# Residue replacements in an antibody Fv against ClpS

The target is the bacterial ATP-dependent Clp protease adapter protein ClpS.

Target sequence: MPKGKPRAKPEGDVEVVTEKGTRTEKPRLWRVILHNDDYTTMEFVIEVLTSVFNKTAAEATDLMWQVHRRGACVAGVYTHEVAETKIGRVEAMAREAEFPFLATMERDE

Starting Fv, with VH and VL each numbered sequentially: VH: QVQLVESGGGVVQPGRSLRLSCAASGFTFSEYGMHWVRQAPGKGLEWVALIRGVLDRKYYSDSVKGRFTISRDNSKNTLYLQLKSLRPDDTAVYYCVGRSYDDDDLLIEHWGQGTLVTVSS VL: DIQMTQSPSSLSASIGDRVTITCRASRHIYRLLNWYQHKPGRAPKLLIYEASNLQAGVPSRFSGSGSGTDFTFTISSLQPEDFATYYCQQDLSNPSAFGGGTKVDIK

This is the structural model for those sequences.
């Protein structure tokens, strides 16, 4: 599989080892979280995971069950700009389908 | 060796129906979202319809909604567009388009060469 | 639905010129904008996706920038093979939409 994706996109961020201590520079990665609710269908969750987060059908099914059983899942880890855009895609899809499906992002420690 | 080959275009009178097909090969058809895009003579590109690969979700432009039906048969690697109540302004080259993202978030997009639909009296 | 306003509708340029084309979305689309090249008798060709990502095999003289509602496509030094019509496309929501196109002609 060619690596034509500009994943070198990150800000000139240095990947800092996760040890605790005197380091002041941290990775600038963000995890995107998909949240359960009582109205969004399992089929829609699978559609989001495959179309926005590029999961296979099997992976999307497993993550959908995590959302259903655990209340949320991590859909992926990205730079801030990419994570923000992925959330935008989810929000647009949810609005079109009239579901309250929620995506959020948080720093990936 | 990816191929998308459209067929079913032709000359048809207004008000009639036509069915376009798009045969796919060289990729995992069921994983792709499939689109139709058209271009009328002397005009720009117009997005027409989408059907998702995992679920049977369908989306249409306002210009064709209620008249056109997109469908797919994953067992035959074939995309369809049923065109009903055709109008002269539906005259266009119709392109079959497959779109997916790979594991590295690289956009993969395949286009057919198009099939001409002419709607005239 | 999201409307895309592309400008200019046409331009004339010489080989070696810097060419700039703009697209404006009727609402915020993040970076979900694609750029296509279309030559008569050929299928459209994706050049840039998600505002600035160059498709594999596309020359580096092509670039894109912008986010939100305002987007720019640039050819840094126009080549003979670059005379074509260029389209932006919003890729946030369905129905999707193309801009009206920009025809780049030889001067």
């Amino acid at each position: 599989m060619p690596k034509g994706k500009p994943r070198a996109k990150p800000e000139g961020d240095v990947e800092v080892v996760t040890e605790k201590g005197t380091r002041t520079e941290k990775p600038r990665l963000w995890r995107v979280i998909l949240h359960n609710d009582d109205y969004t269908t399992m089929e829609f969750v699978i559609e989001v995971l495959t179309s926005v987060f590029n999961k296979t059908a099997a992976e999307a099914t497993d993550l959908m069950w995590q959302v259903h059983r655990r209340g949320a899942c991590v859909a992926g880890v990205y730079t801030h700009e990419v994570a923000e855009t992925k959330i935008g895609r989810v929000e647009a899809m949810a609005r079109e389908a009239e579901f309250p499906f929620l995506a959020t992002m948080e720093r990936d420690e | 060796q990816v191929q998308l080959v459209e067929s079913g275009g032709g000359v048809v009178q207004p008000g009639r129906s036509l069915r376009l097909s798009c045969a796919a090969s060289g990729f995992t058809f069921s994983e792709y979202g499939m689109h139709w895009v058209r271009q009328a003579p002397g005009k720009g590109l117009e997005w027409v319809a989408l059907i998702r690969g995992v679920l049977d979700r369908k989306y249409y432009s306002d210009s064709v909604k209620g008249r056109f039906t997109i469908s797919r048969d994953n067992s035959k690697n074939t995309l369809y567009l049923q065109l009903k109540s055709l109008r002269p302004d539906d005259t266009a080259v119709y392109y079959c388009v497959g779109r997916s993202y790979d594991d590295d978030d690289l956009l993969i997009e395949h286009w057919g060469q198009g099939t001409l639909v002419t709607v005239s009296s | 639905d999201i409307q895309m306003t592309q400008s200019p509708s046409s331009l004339s340029a010489s080989i070696g010129d810097r060419v700039t084309i703009t697209c404006r979305a009727s609402r915020h689309i993040y970076r979900l904008l694609n750029w296509y090249q279309h030559k008569p008798g050929r299928a459209p060709k994706l050049l840039i996706y998600e505002a600035s990502n160059l498709q594999a095999g596309v020359p580096s003289r092509f670039s894109g920038s912008g986010s939100g509602t305002d987007f720019t496509f640039t050819i840094s030094s126009l080549q003979p093979e670059d005379f074509a019509t260029y389209y932006c496309q919003q890729d946030l929501s369905n129905p999707s939409a193309f801009g009206g196109g920009t025809k780049v002609d030889i001067k």

Every structure and binding outcome here is a prediction drawn from a modelled interface, not a measurement.

## Round 1: VH S100→D + VL Y30→E

VH S100, in CDR-H3, has no lasting contact with ClpS, while VL Y30, in CDR-L1, rests against target T85 and G88. After both become acidic, the binder is predicted to hold the target far more loosely than the starting design, which remains the incumbent.

No reliable binding geometry emerges. Losing the aromatic ring is a plausible cause, but the two replacements cannot be separated.

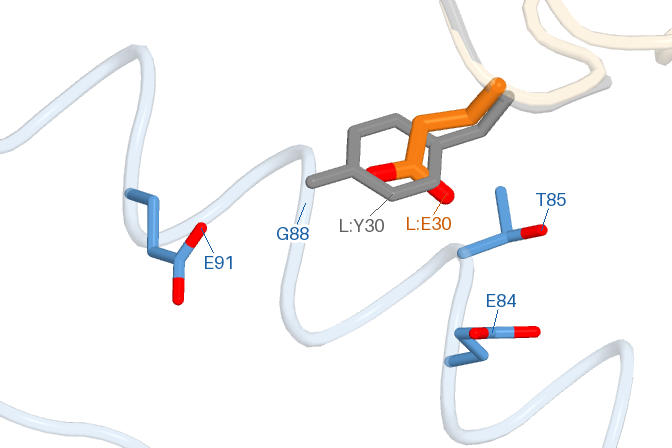
VL Y30→E is laid onto the earlier pose, with the old side chain gray, the new one orange, and target E84, T85, G88 and E91 blue. The close-ups each come from a single predicted structure, whose polar contacts are dashed; the text counts only contacts that most of the models share.

## Round 2: VL L92→A

VL L92, in CDR-L3, touches target A92. Introduced here, alanine severely compromises the predicted affinity, and the incumbent stands.

The model cannot place the variant with confidence. A methyl group is probably too short to cover the helix surface that leucine reaches.

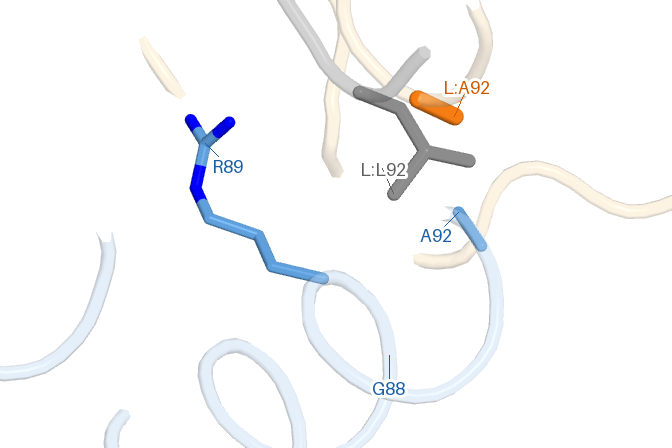
VL L92→A is shown with target G88, R89 and A92.

## Round 3: VL R31→I

VL R31, in CDR-L1, lies against target E81 and forms a salt bridge with it. With isoleucine, the binder appears in the model to bind more tightly and becomes the incumbent.

VL I31 touches both E81 and T85 of ClpS. The original salt bridge disappears, as do those from VH D105 to target K86 and VL E50 to target R89. Compact nonpolar packing may be worth more here than ion pairs, which must compete with water.

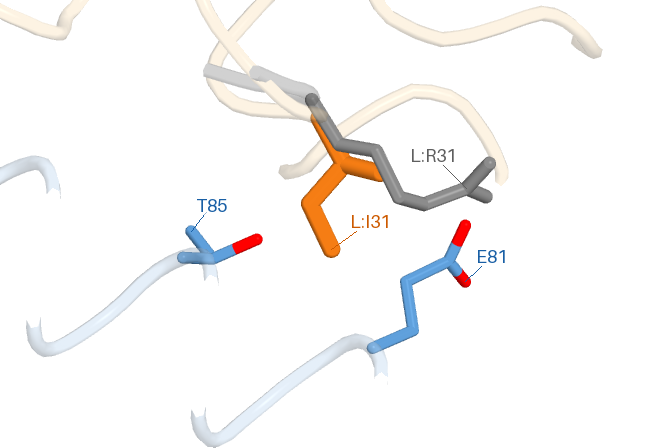
VL R31→I is shown with target E81 and T85.

## Round 4: VH R57→N + VL L92→Y

VH R57, in CDR-H2, forms a salt bridge with target E47, and VL L92 now contacts target R89 and A92. Under the paired replacements, predicted binding is greatly impaired, and neither is kept.

The complex has no dependable arrangement. Removing the positive charge, burying a tyrosine hydroxyl, or both could be responsible.

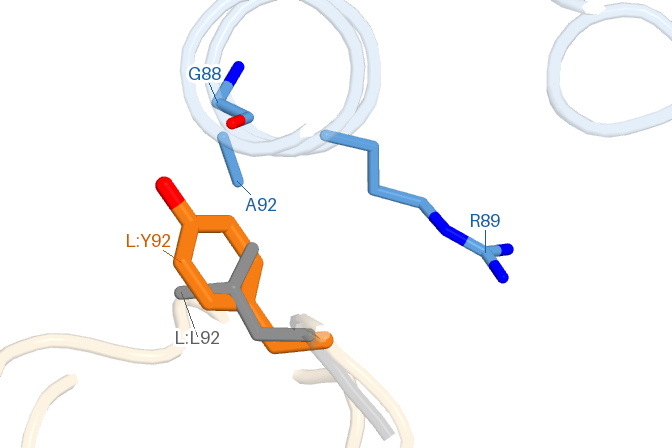
VL L92→Y is laid onto the earlier pose beside target G88, R89 and A92.

## Round 5: VL L32→F

VL L32, in CDR-L1, sits against target T85 and R89. After replacement by phenylalanine, the binder is expected to grip ClpS much more loosely than the incumbent does, so leucine stays.

No trustworthy pose results. The rigid ring may be too bulky for a space that accommodates leucine.

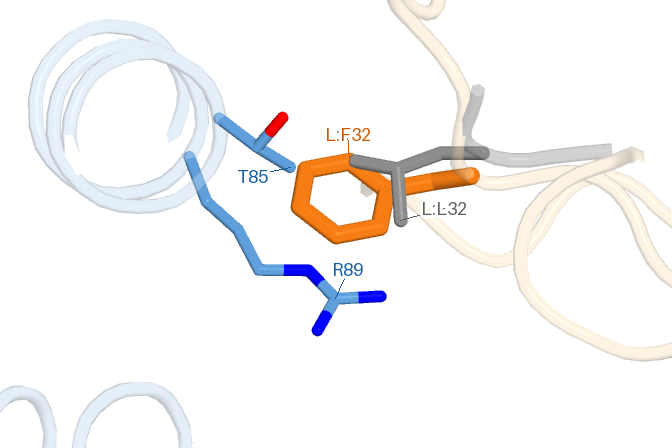
VL L32→F is shown with target T85 and R89.

## Round 6: VL S93→N

VL S93, in CDR-L3, only grazes target A92. Asparagine at this position gives a sharply reduced computed affinity and is discarded.

The variant's placement is uncertain, and so faint an original contact does not explain so large a loss.

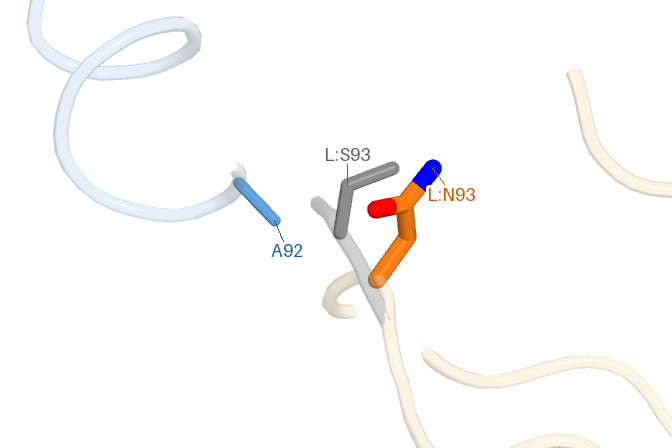
VL S93→N is shown with target A92.

## Round 7: VL Y30→W

In the incumbent, VL Y30 covers target E84, T85 and G88. With tryptophan, the modelled binder appears to bind far less tightly, and tyrosine is retained.

The model settles on no clear complex. Because target G88 lacks a side chain, a ring can approach the helix closely, and that fit may not tolerate the larger indole.

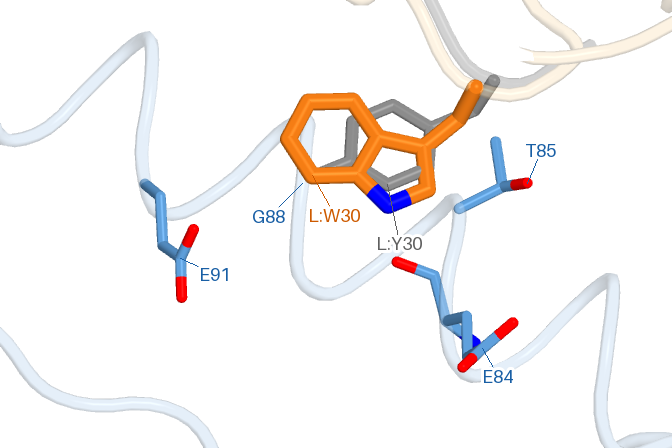
VL Y30→W is shown with target E84, T85, G88 and E91.

## Round 8: VH V54→F + VH Y101→H

VH V54, in CDR-H2, touches target T50, while VH Y101, in CDR-H3, leans on the target loop residue N54. Predicted binding under these replacements is improved, and both enter the incumbent.

VH F54 reaches target I46 and A57, nonpolar partners suited to a phenyl ring. VH H101 keeps the contact with target N54 and adds a hydrogen bond to it, and VH D105 regains its salt bridge to target K86. Either replacement, or both, could account for the gain.

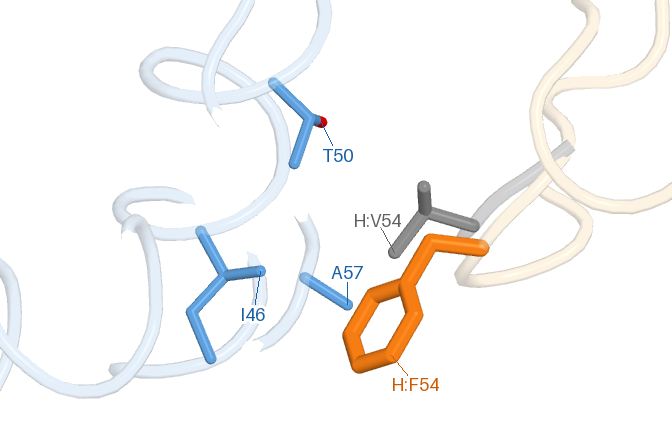
VH V54→F is shown with target I46, T50 and A57.

## Round 9: VL I31→Y

VL I31 contacts target E81 and T85. After the change to tyrosine, the binder is predicted to hold on more loosely than the incumbent, which keeps isoleucine.

Tyrosine additionally reaches target V82, but the pose shifts and VH H101 loses its hydrogen bond to target N54. The larger residue seems to gain local contact at the expense of fit elsewhere.

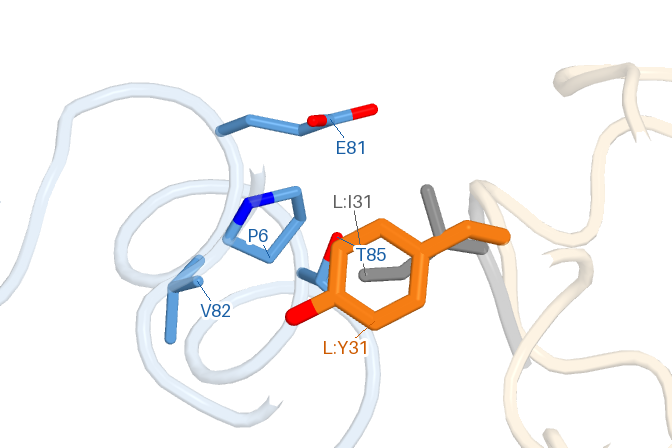
VL I31→Y is shown with target P6, E81, V82 and T85.

## Round 10: VH D104→Y

VH D104, in CDR-H3, brushes target K5. Introducing tyrosine leaves the expected affinity roughly conserved, and the incumbent is unchanged.

The ring makes only glancing contact with target G4. Neither side chain appears to engage the target's N-terminal segment enough to matter.

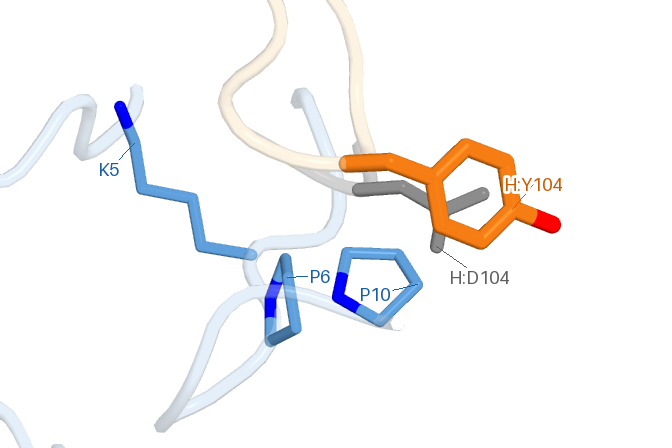
VH D104→Y is shown with target K5, P6 and P10.

## Round 11: VH R57→K

VH R57 pairs its charge with target E47. With lysine, the binder is computed to bind about as tightly, and the incumbent retains arginine.

Lysine scarcely reaches target E47, and VH L55 loses its own contact with that glutamate. This salt bridge therefore seems dispensable, at least while a positive charge remains nearby.

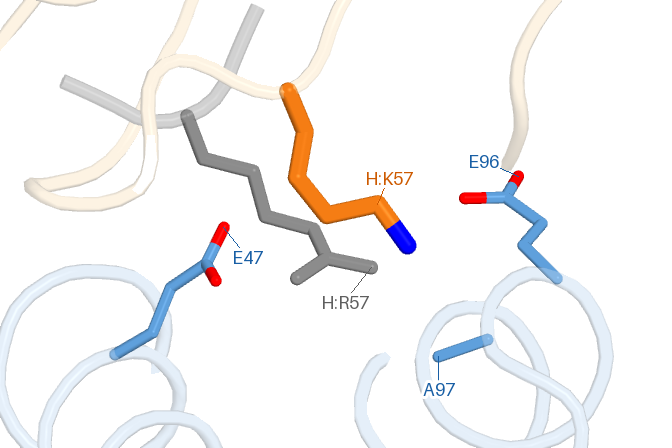
VH R57→K is shown with target E47, E96 and A97.

## Round 12: VL Y30→K

Lysine replaces VL Y30, whose ring lies across target E84, T85 and G88. Modelled binding is severely impaired, and the replacement is dropped.

No convincing pose is found. Although lysine could in principle pair with target E84, a flexible charged chain apparently cannot substitute for the flat ring.

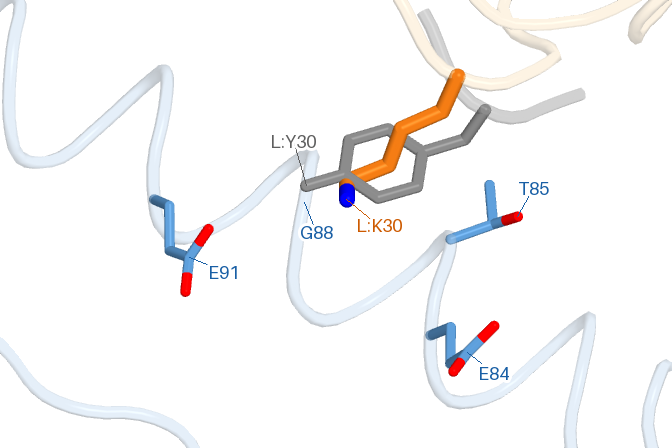
VL Y30→K is shown with target E84, T85, G88 and E91.

## Round 13: VL L92→F

VL L92 rests on target R89 and A92. After replacement by phenylalanine, the binder is predicted to hold ClpS more tightly and becomes the incumbent.

The ring keeps both contacts and extends to target G88, while the pose shifts and VL D91 loses its salt bridge to target R89. Broader nonpolar coverage of the helix probably outweighs that loss, consistent with the result for alanine. Ring size alone is thus unlikely to explain round 4.

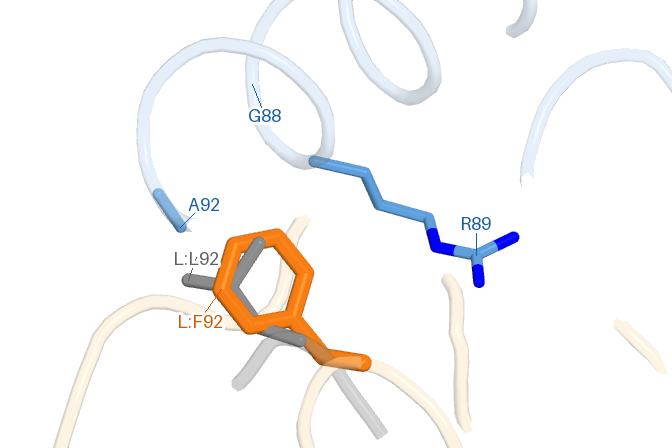
VL L92→F is shown with target G88, R89 and A92.

## Round 14: VH L106→D

VH L106, in CDR-H3, makes no persistent contact with ClpS. Aspartate here gives an essentially conserved predicted affinity and is not carried forward.

The new residue finds no stable partner on the target either, which likely explains why so different a side chain has so little effect.

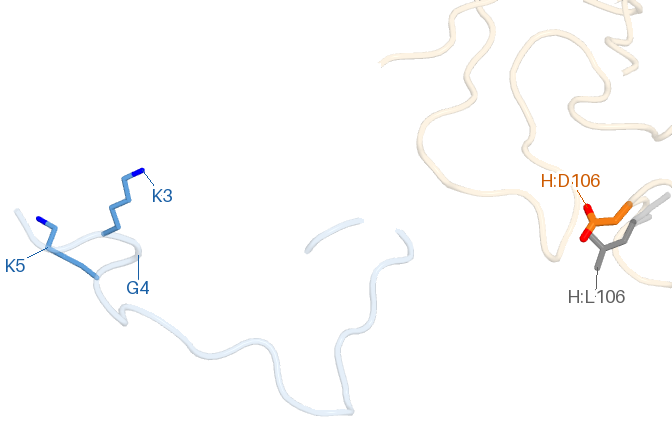
VH L106→D is shown with target K3, G4 and K5.

## Round 15: VL Y30→T

VL Y30 still spans target E84, T85 and G88. With threonine, the binder appears in the model to bind much less tightly, so the incumbent stands.

The bound geometry is unresolved. Threonine offers a hydroxyl without the ring's reach, and together with tryptophan and lysine it suggests that this site depends on tyrosine's particular shape.

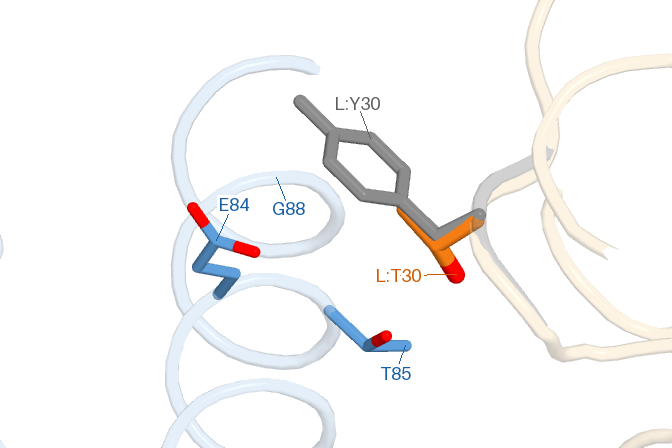
VL Y30→T is laid onto the earlier pose beside target E84, T85 and G88.

## Round 16: VH L55→P

VH L55, in CDR-H2, now touches target E43 and I46. Under replacement by proline, computed binding is improved, and the variant becomes the incumbent.

VH P55 retains both contacts and adds target E47. That glutamate also gains packing from VH R52 and a salt bridge from VH R57, while a backbone hydrogen bond links VH F54 to target T50. Proline restricts the backbone and may hold the loop in a shape that helps its neighbours engage.

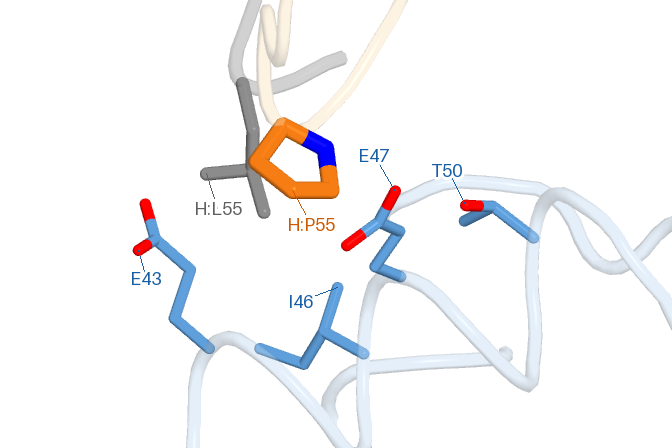
VH L55→P is shown with target E43, I46, E47 and T50.

## Round 17: VH R57→N + VL F92→D

VH R57 lies against target E47 in a salt bridge, and VL F92 covers target G88, R89 and A92. After both replacements, the binder is expected to hold on far more loosely than the incumbent, and neither is adopted.

No reliable complex is obtained. Aspartate probably suits this partly nonpolar patch poorly, despite the nearby target R89. However, VH R57→N is present both here and in round 4 and is never tested alone, so its share of either loss is unknown.

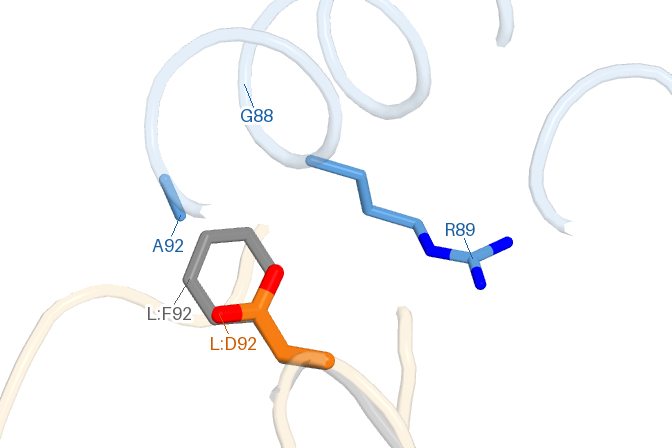
VL F92→D is laid onto the earlier pose beside target G88, R89 and A92.

## The resulting design

The best design overall is the incumbent from round 16, carrying VH V54→F + VH L55→P + VH Y101→H + VL R31→I + VL L92→F. It is predicted to bind far better than the starting Fv, with a confidently modelled interface.

Final sequence: VH: QVQLVESGGGVVQPGRSLRLSCAASGFTFSEYGMHWVRQAPGKGLEWVALIRGFPDRKYYSDSVKGRFTISRDNSKNTLYLQLKSLRPDDTAVYYCVGRSHDDDDLLIEHWGQGTLVTVSS VL: DIQMTQSPSSLSASIGDRVTITCRASRHIYILLNWYQHKPGRAPKLLIYEASNLQAGVPSRFSGSGSGTDFTFTISSLQPEDFATYYCQQDFSNPSAFGGGTKVDIK

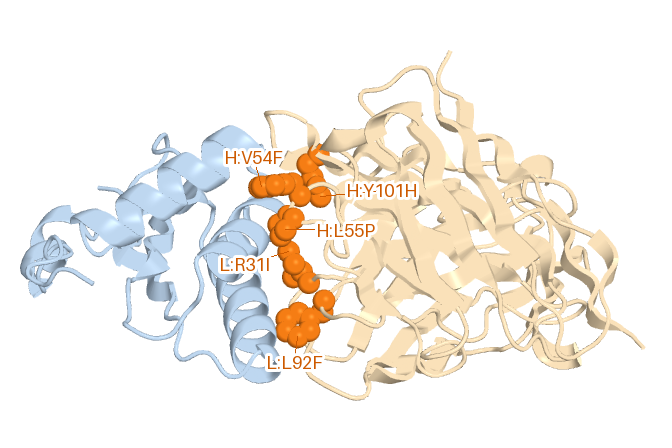
The whole final complex shows ClpS in pale blue and the binder in pale orange, with side chains that differ from the start as orange spheres.

## What ClpS wants from a binder

Along the target helix from E81 to A92, the predictions favor closely fitted nonpolar and aromatic side chains: tyrosine at VL 30, compact aliphatic residues at VL 31 and 32, and phenylalanine at VL 92. Improved packing here can apparently outweigh lost salt bridges.

Around target E43 to A57, they favor proline at VH 55 and, as a pair, VH F54 on the nonpolar patch and VH H101 at target N54. VH D105 also hydrogen bonds to that asparagine. VH R52, R57 and Y59 supply positive charge and a hydrogen bond to target E47, with lysine tolerated at VH 57.

The predictions argue against exchanging VL Y30 for a larger, smaller or charged residue, placing rings at VL 31 or 32, shrinking VL 92, or introducing asparagine at VL 93. The replacements tried at VH 104 and 106, which hardly engage ClpS, bring no expected benefit.